User: The target is a bacterial four helix bundle protein, and the binder is a minibinder.

Target sequence: MSIQSYRELDAWKLGMELAEACYRLSQTFPTEHRYELTSQVRRAALSVPSNVAEGYGRRNRGEYLQFLGIARGSLRELETCLILAQRIEIGKGADEVLEKCDRVGRVLYGLEKSLTRSGT

Starting binder sequence: SEEEKKESMKIIIILIADLVDDPDNDAQAVRMKLLTLLFFLNLVKKEKVDDEELKKMIKEVFERLEKQVNEFLEKNPDDETVKEILEQVKEALQ

Expert: All structures here, and whether each change helps or hurts binding, are computed predictions that no measurement has confirmed.

User: What happens with Gln28 to Asp and Arg31 to Trp, in the binder's second helix?

Expert: Predicted binding is about the same, so the starting sequence remains the working design. Gln28 rests against target Phe67, whereas Asp forms a salt bridge with target Arg58 but sits near the like charge of target Glu54. Trp31 gives up arginine's salt bridge to Glu54, escapes its closeness to Arg58, and lies against both residues and target Gly57. Binder Asp22 also loses its salt bridge to target Arg43. The gains and losses may cancel.

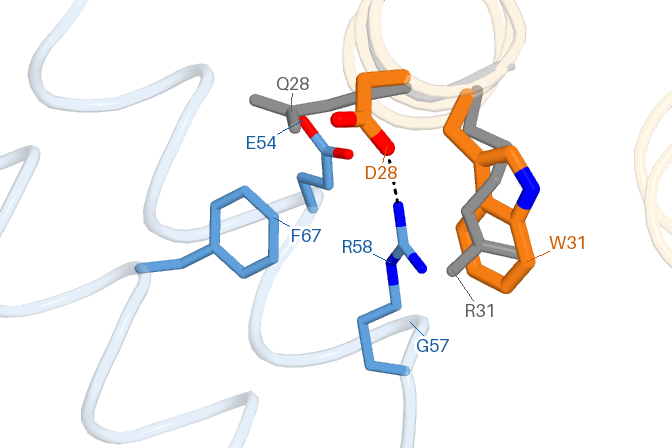
Gln28 to Asp and Arg31 to Trp near target Glu54, Gly57, Arg58 and Phe67, with old side chains gray, new ones orange and target residues blue. Throughout, dashed lines are the polar contacts of just the one model drawn; only those that persist from model to model count as bonds in the text.

User: What about Leu15 to Phe, in the first helix?

Expert: This is predicted to diminish binding, and Leu15 stays. Leucine nestles against target Ala19, Tyr23 and Leu46. With Phe, the complex cannot be modelled reliably, so poor accommodation of the larger ring is only a possible explanation.

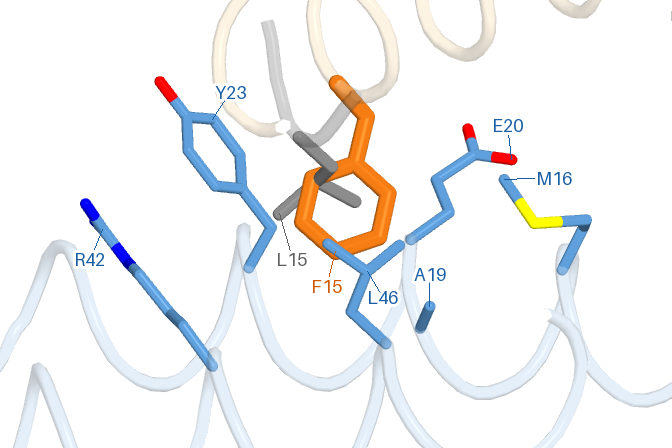
Leu15 to Phe near target Ala19, Tyr23 and Leu46.

User: How does a design with Leu19 to Lys and Asp22 to His fare?

Expert: Predicted binding is weaker, and neither replacement is kept. Lys19, in the first helix, still touches target Leu46 but brings a charge to a nonpolar contact. In the following loop, His22 loses aspartate's salt bridge to target Arg43 and finds no lasting partner. Either change could be responsible.

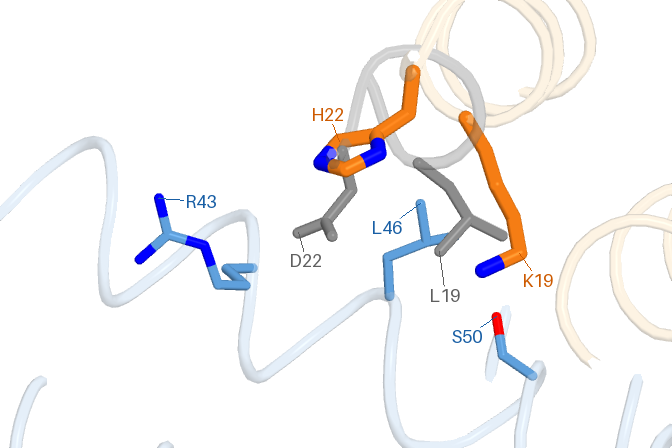
Leu19 to Lys and Asp22 to His near target Arg43, Leu46 and Ser50.

User: And Asn42 to Val, in the second helix?

Expert: This is predicted to boost binding, and Val42 joins the working design. Asparagine makes no consistent contact with the target, while valine meets target Leu9. Exchanging a polar amide for a small hydrophobic group plausibly extends the nonpolar interface.

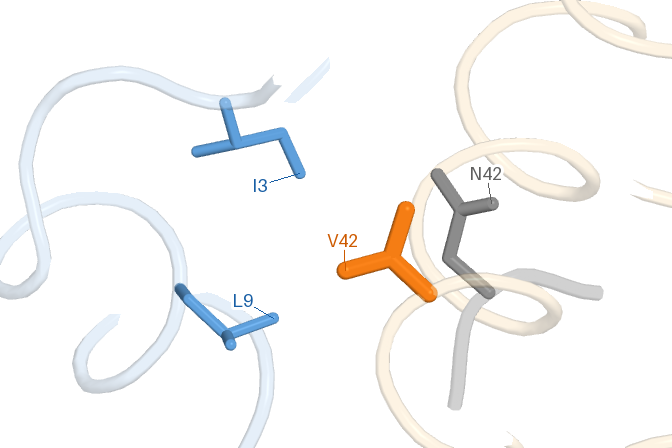
Asn42 to Val near target Ile3 and Leu9.

User: What do Met32 to Leu and Phe40 to Tyr do in that helix?

Expert: Predicted binding is much weaker, so both are dropped. Leu32 still touches target Ser50, but the backbone hydrogen bond with target Glu54 disappears, as does binder Gln28's contact with target Phe67. Tyr40 stays against target Trp12, as phenylalanine does. Leucine's branching or tyrosine's hydroxyl may fit badly, but this design cannot separate them.

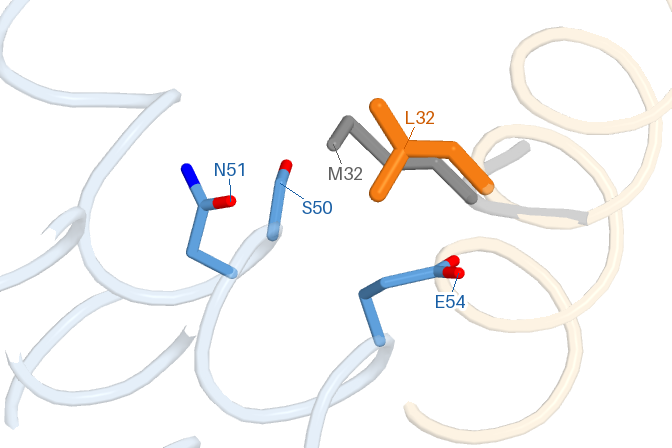
Met32 to Leu near target Ser50, Asn51 and Glu54.

User: What is the effect of Ile12 to Phe, in the first helix?

Expert: It is predicted to boost binding greatly, and the working design takes on Phe12. Isoleucine touches only target Met16, while the ring spans Met16, Glu17 and Glu20, probably covering the nonpolar stems of those glutamates. Elsewhere, binder Ile16 reaches target Met16, binder Met32 meets target Asn51, and binder Lys46 forms a salt bridge with target Asp10. The whole binder may be seating better.

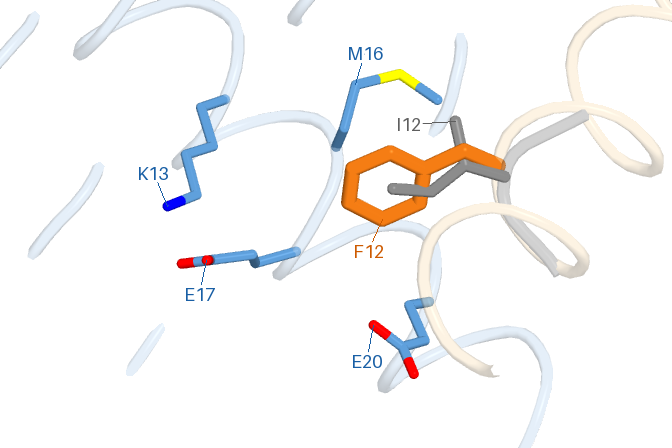
Ile12 to Phe near target Met16, Glu17 and Glu20.

User: How about Gln68 to Ile, in the third helix?

Expert: Predicted binding is essentially unchanged, and Gln68 stays. Neither side chain engages the target, so the added hydrophobic surface has no partner across the interface.

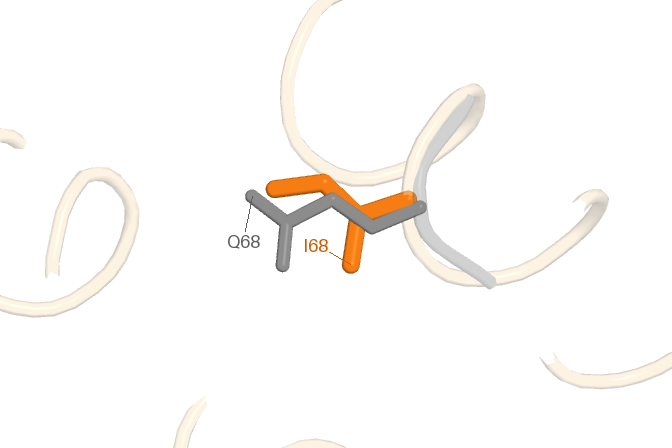
Gln68 to Ile, with no target residue near enough to draw.

User: And Asp79 to Asn, in the loop after that helix?

Expert: Predicted binding stays about level, and the replacement is not kept. Neither residue has a lasting contact with the target, which probably explains why removing the charge matters little. Binder Met32 loses touch with target Asn51 at no evident cost.

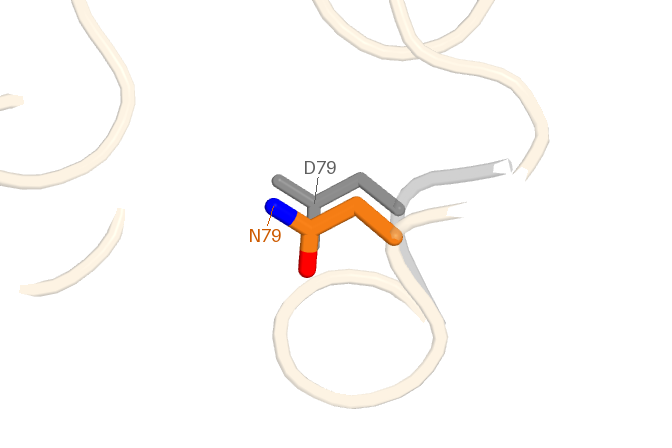
Asp79 to Asn, with no target residue within drawing range.

User: What follows from Ile11 to Lys with Phe12 to Asp, in the first helix?

Expert: The pair is predicted to diminish binding sharply and is discarded. In the working design, Ile11 lies against target Glu20 and Tyr23, and Phe12 covers target Met16, Glu17 and Glu20. The variant has no dependable modelled placement. Both replacements put charges in place of hydrophobic contacts, and the target's glutamates could repel Asp12, but each one's share is unknown.

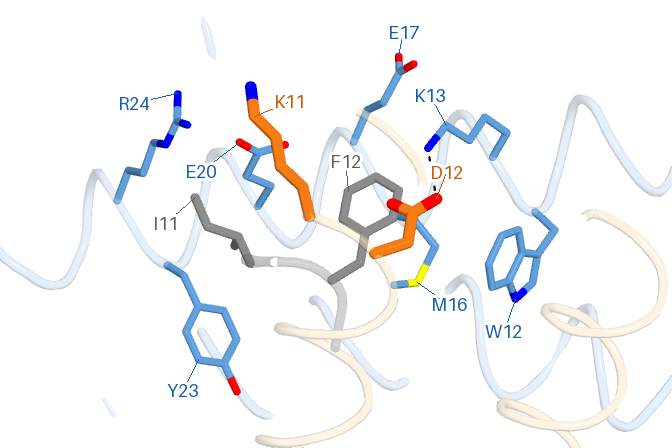
Ile11 to Lys and Phe12 to Asp near target Met16, Glu17, Glu20 and Tyr23.

User: What about Leu35 to Met in the second helix, with Thr81 to Asp in the fourth?

Expert: Predicted binding is stronger, and both enter the working design. Met35 touches the same target residues as leucine, Ala53 and Gly57, and binder Arg31 gains a hydrogen bond to the Gly57 backbone. Flexible methionine may settle better over these small residues. Position 81 engages the target neither before nor after, but without separate designs neither replacement can take the credit.

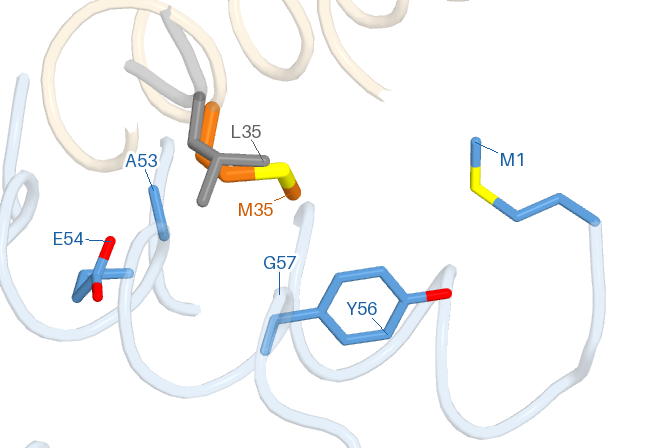
Leu35 to Met near target Ala53 and Gly57.

User: How does Leu15 to Phe behave in this working design?

Expert: It is again predicted to diminish binding, so leucine remains. The ring keeps contact with target Ala19 and Tyr23, leaves target Met16, and reaches target Arg42 and Leu46. Binder Glu7 gains a salt bridge to target Arg24, but binder Ile16 loses target Met16 and binder Arg31 no longer rests against target Arg58. The extra bulk may displace neighboring contacts.

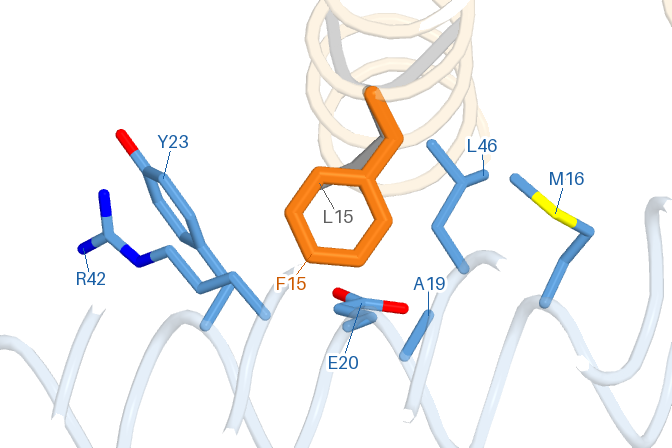
Leu15 to Phe near target Met16, Ala19, Tyr23, Arg42 and Leu46.

User: What does Glu7 to Asp do, early in the first helix?

Expert: It leaves predicted binding much the same, and Glu7 is retained. The replacement shortens the side chain and keeps its charge, and neither version holds on to the target here.

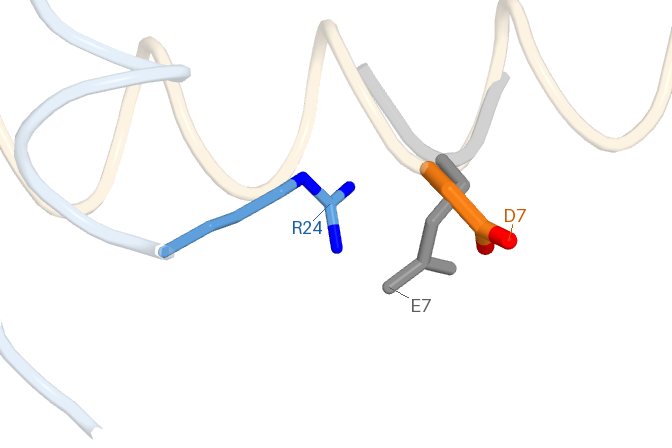
Glu7 to Asp near target Arg24.

User: And Leu19 to Met together with Lys46 to Leu?

Expert: Predicted binding is weaker, and the working design keeps its residues. Binder Leu19 now only grazes target Leu46 and Ser50. Met19 makes fuller contact with that leucine, which binder Leu15 also reaches, while binder Ile16 loses target Trp12. In the binder's second helix, Lys46 lies along target Tyr6 and forms a salt bridge with target Asp10, whereas its replacement just brushes target Tyr6 and Leu9. The lost charge pair is a plausible cause, though Met19 may contribute.

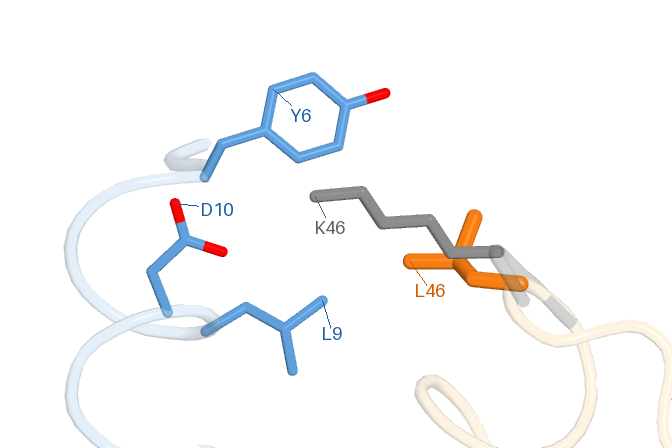
Lys46 to Leu near target Tyr6, Leu9 and Asp10.

User: What happens with Leu15 to Arg and Gln28 to Asn?

Expert: Together they are predicted to diminish binding severely, and neither is adopted. Leu15 sits against target Met16, Ala19 and Tyr23, and Gln28 against target Phe67. The variant yields no trustworthy bound structure. A long, charged arginine probably suits that nonpolar patch poorly, though the shorter Asn28 cannot be ruled out.

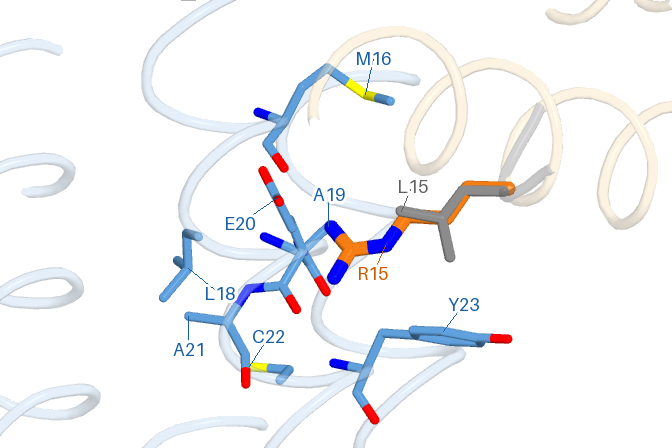
Leu15 to Arg, laid onto the earlier design's pose, near target Met16, Ala19 and Tyr23.

User: How does Leu19 to Tyr fare?

Expert: Predicted binding is weaker, so Leu19 stays. Tyrosine presses against target Leu46 and Ser50, which leucine only skims. New contacts also form between binder Leu15 and target Leu46 and between binder Arg31 and target Glu54, and binder Thr36 hydrogen bonds to Ser50. However, binder Ile16 loses target Trp12, and binder Met32 loses its backbone hydrogen bond with Glu54. Filling this space may shift the binder away from more useful contacts.

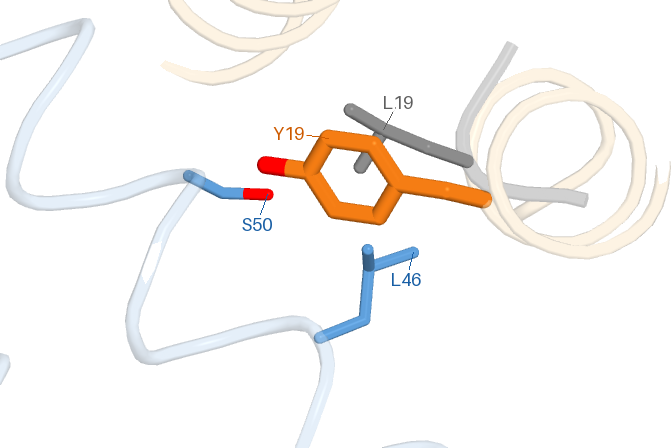
Leu19 to Tyr near target Leu46 and Ser50.

User: What about Arg31 to Phe, in the second helix?

Expert: Predicted binding holds about steady, and Arg31 is kept. Phenylalanine gives up the salt bridge to target Glu54 and the hydrogen bond to target Gly57, but lies against both and target Arg58 without arginine's like charge. Binder Gln28 and Met35 gain contact with Glu54, while binder Met32 loses its backbone hydrogen bond there. Surface coverage seems to offset the lost polar interactions.

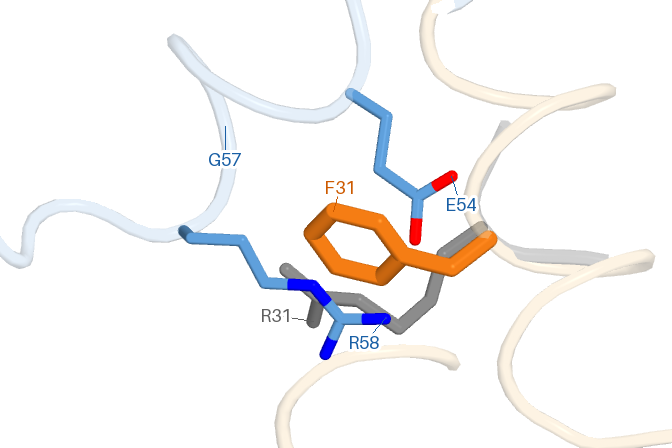
Arg31 to Phe near target Glu54, Gly57 and Arg58.

User: Which design is best overall?

Expert: It is the one carrying Ile12 to Phe, Leu35 to Met, Asn42 to Val and Thr81 to Asp. Its predicted binding is much stronger than the starting design's, and its interface is modelled with confidence.

Final binder sequence: SEEEKKESMKIFIILIADLVDDPDNDAQAVRMKLMTLLFFLVLVKKEKVDDEELKKMIKEVFERLEKQVNEFLEKNPDDEDVKEILEQVKEALQ

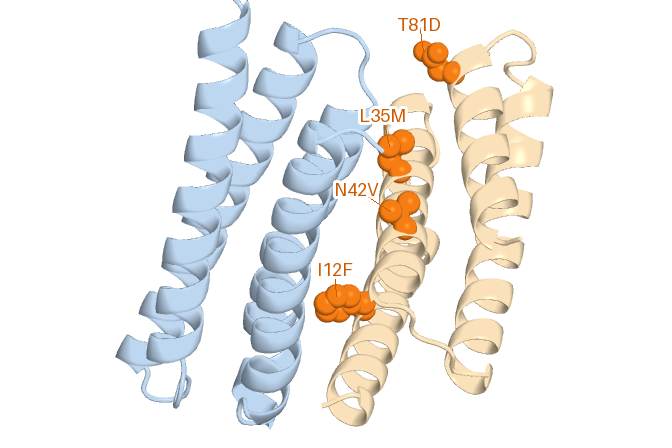
The whole final complex, with the target pale blue, the binder pale orange and side chains that differ from the start as orange spheres.

User: What does this target want from a binder?

Expert: The predictions favor a largely hydrophobic face on the binder's first two helices, edged with polar contacts. On the first, they favor an aromatic ring at position 12 over target Met16, Glu17 and Glu20, and leucine at 15 against target Met16, Ala19 and Tyr23, flanked by Ile11 and Ile16.

On the second helix, the favored design has methionine at 32 by target Ser50 and Glu54, and at 35 over target Ala53 and Gly57, though neither was changed alone. Binder Phe39, Phe40 and Leu43 gather around target Trp12. A small hydrophobic residue suits position 42, where valine touches target Leu9 at first and target Met1 in the final model. Binder Lys46 and Glu47 pair with target Asp10 and Lys13, respectively. Position 31 accepts arginine or phenylalanine, and the replacements at 7, 68 and 79 matter little.

The predictions argue against bulky rings at 15 and 19. Less certainly, since these come from paired replacements, they discourage charges at 11, 12, 15 and 19, removing Lys46, and combining Leu32 with Tyr40.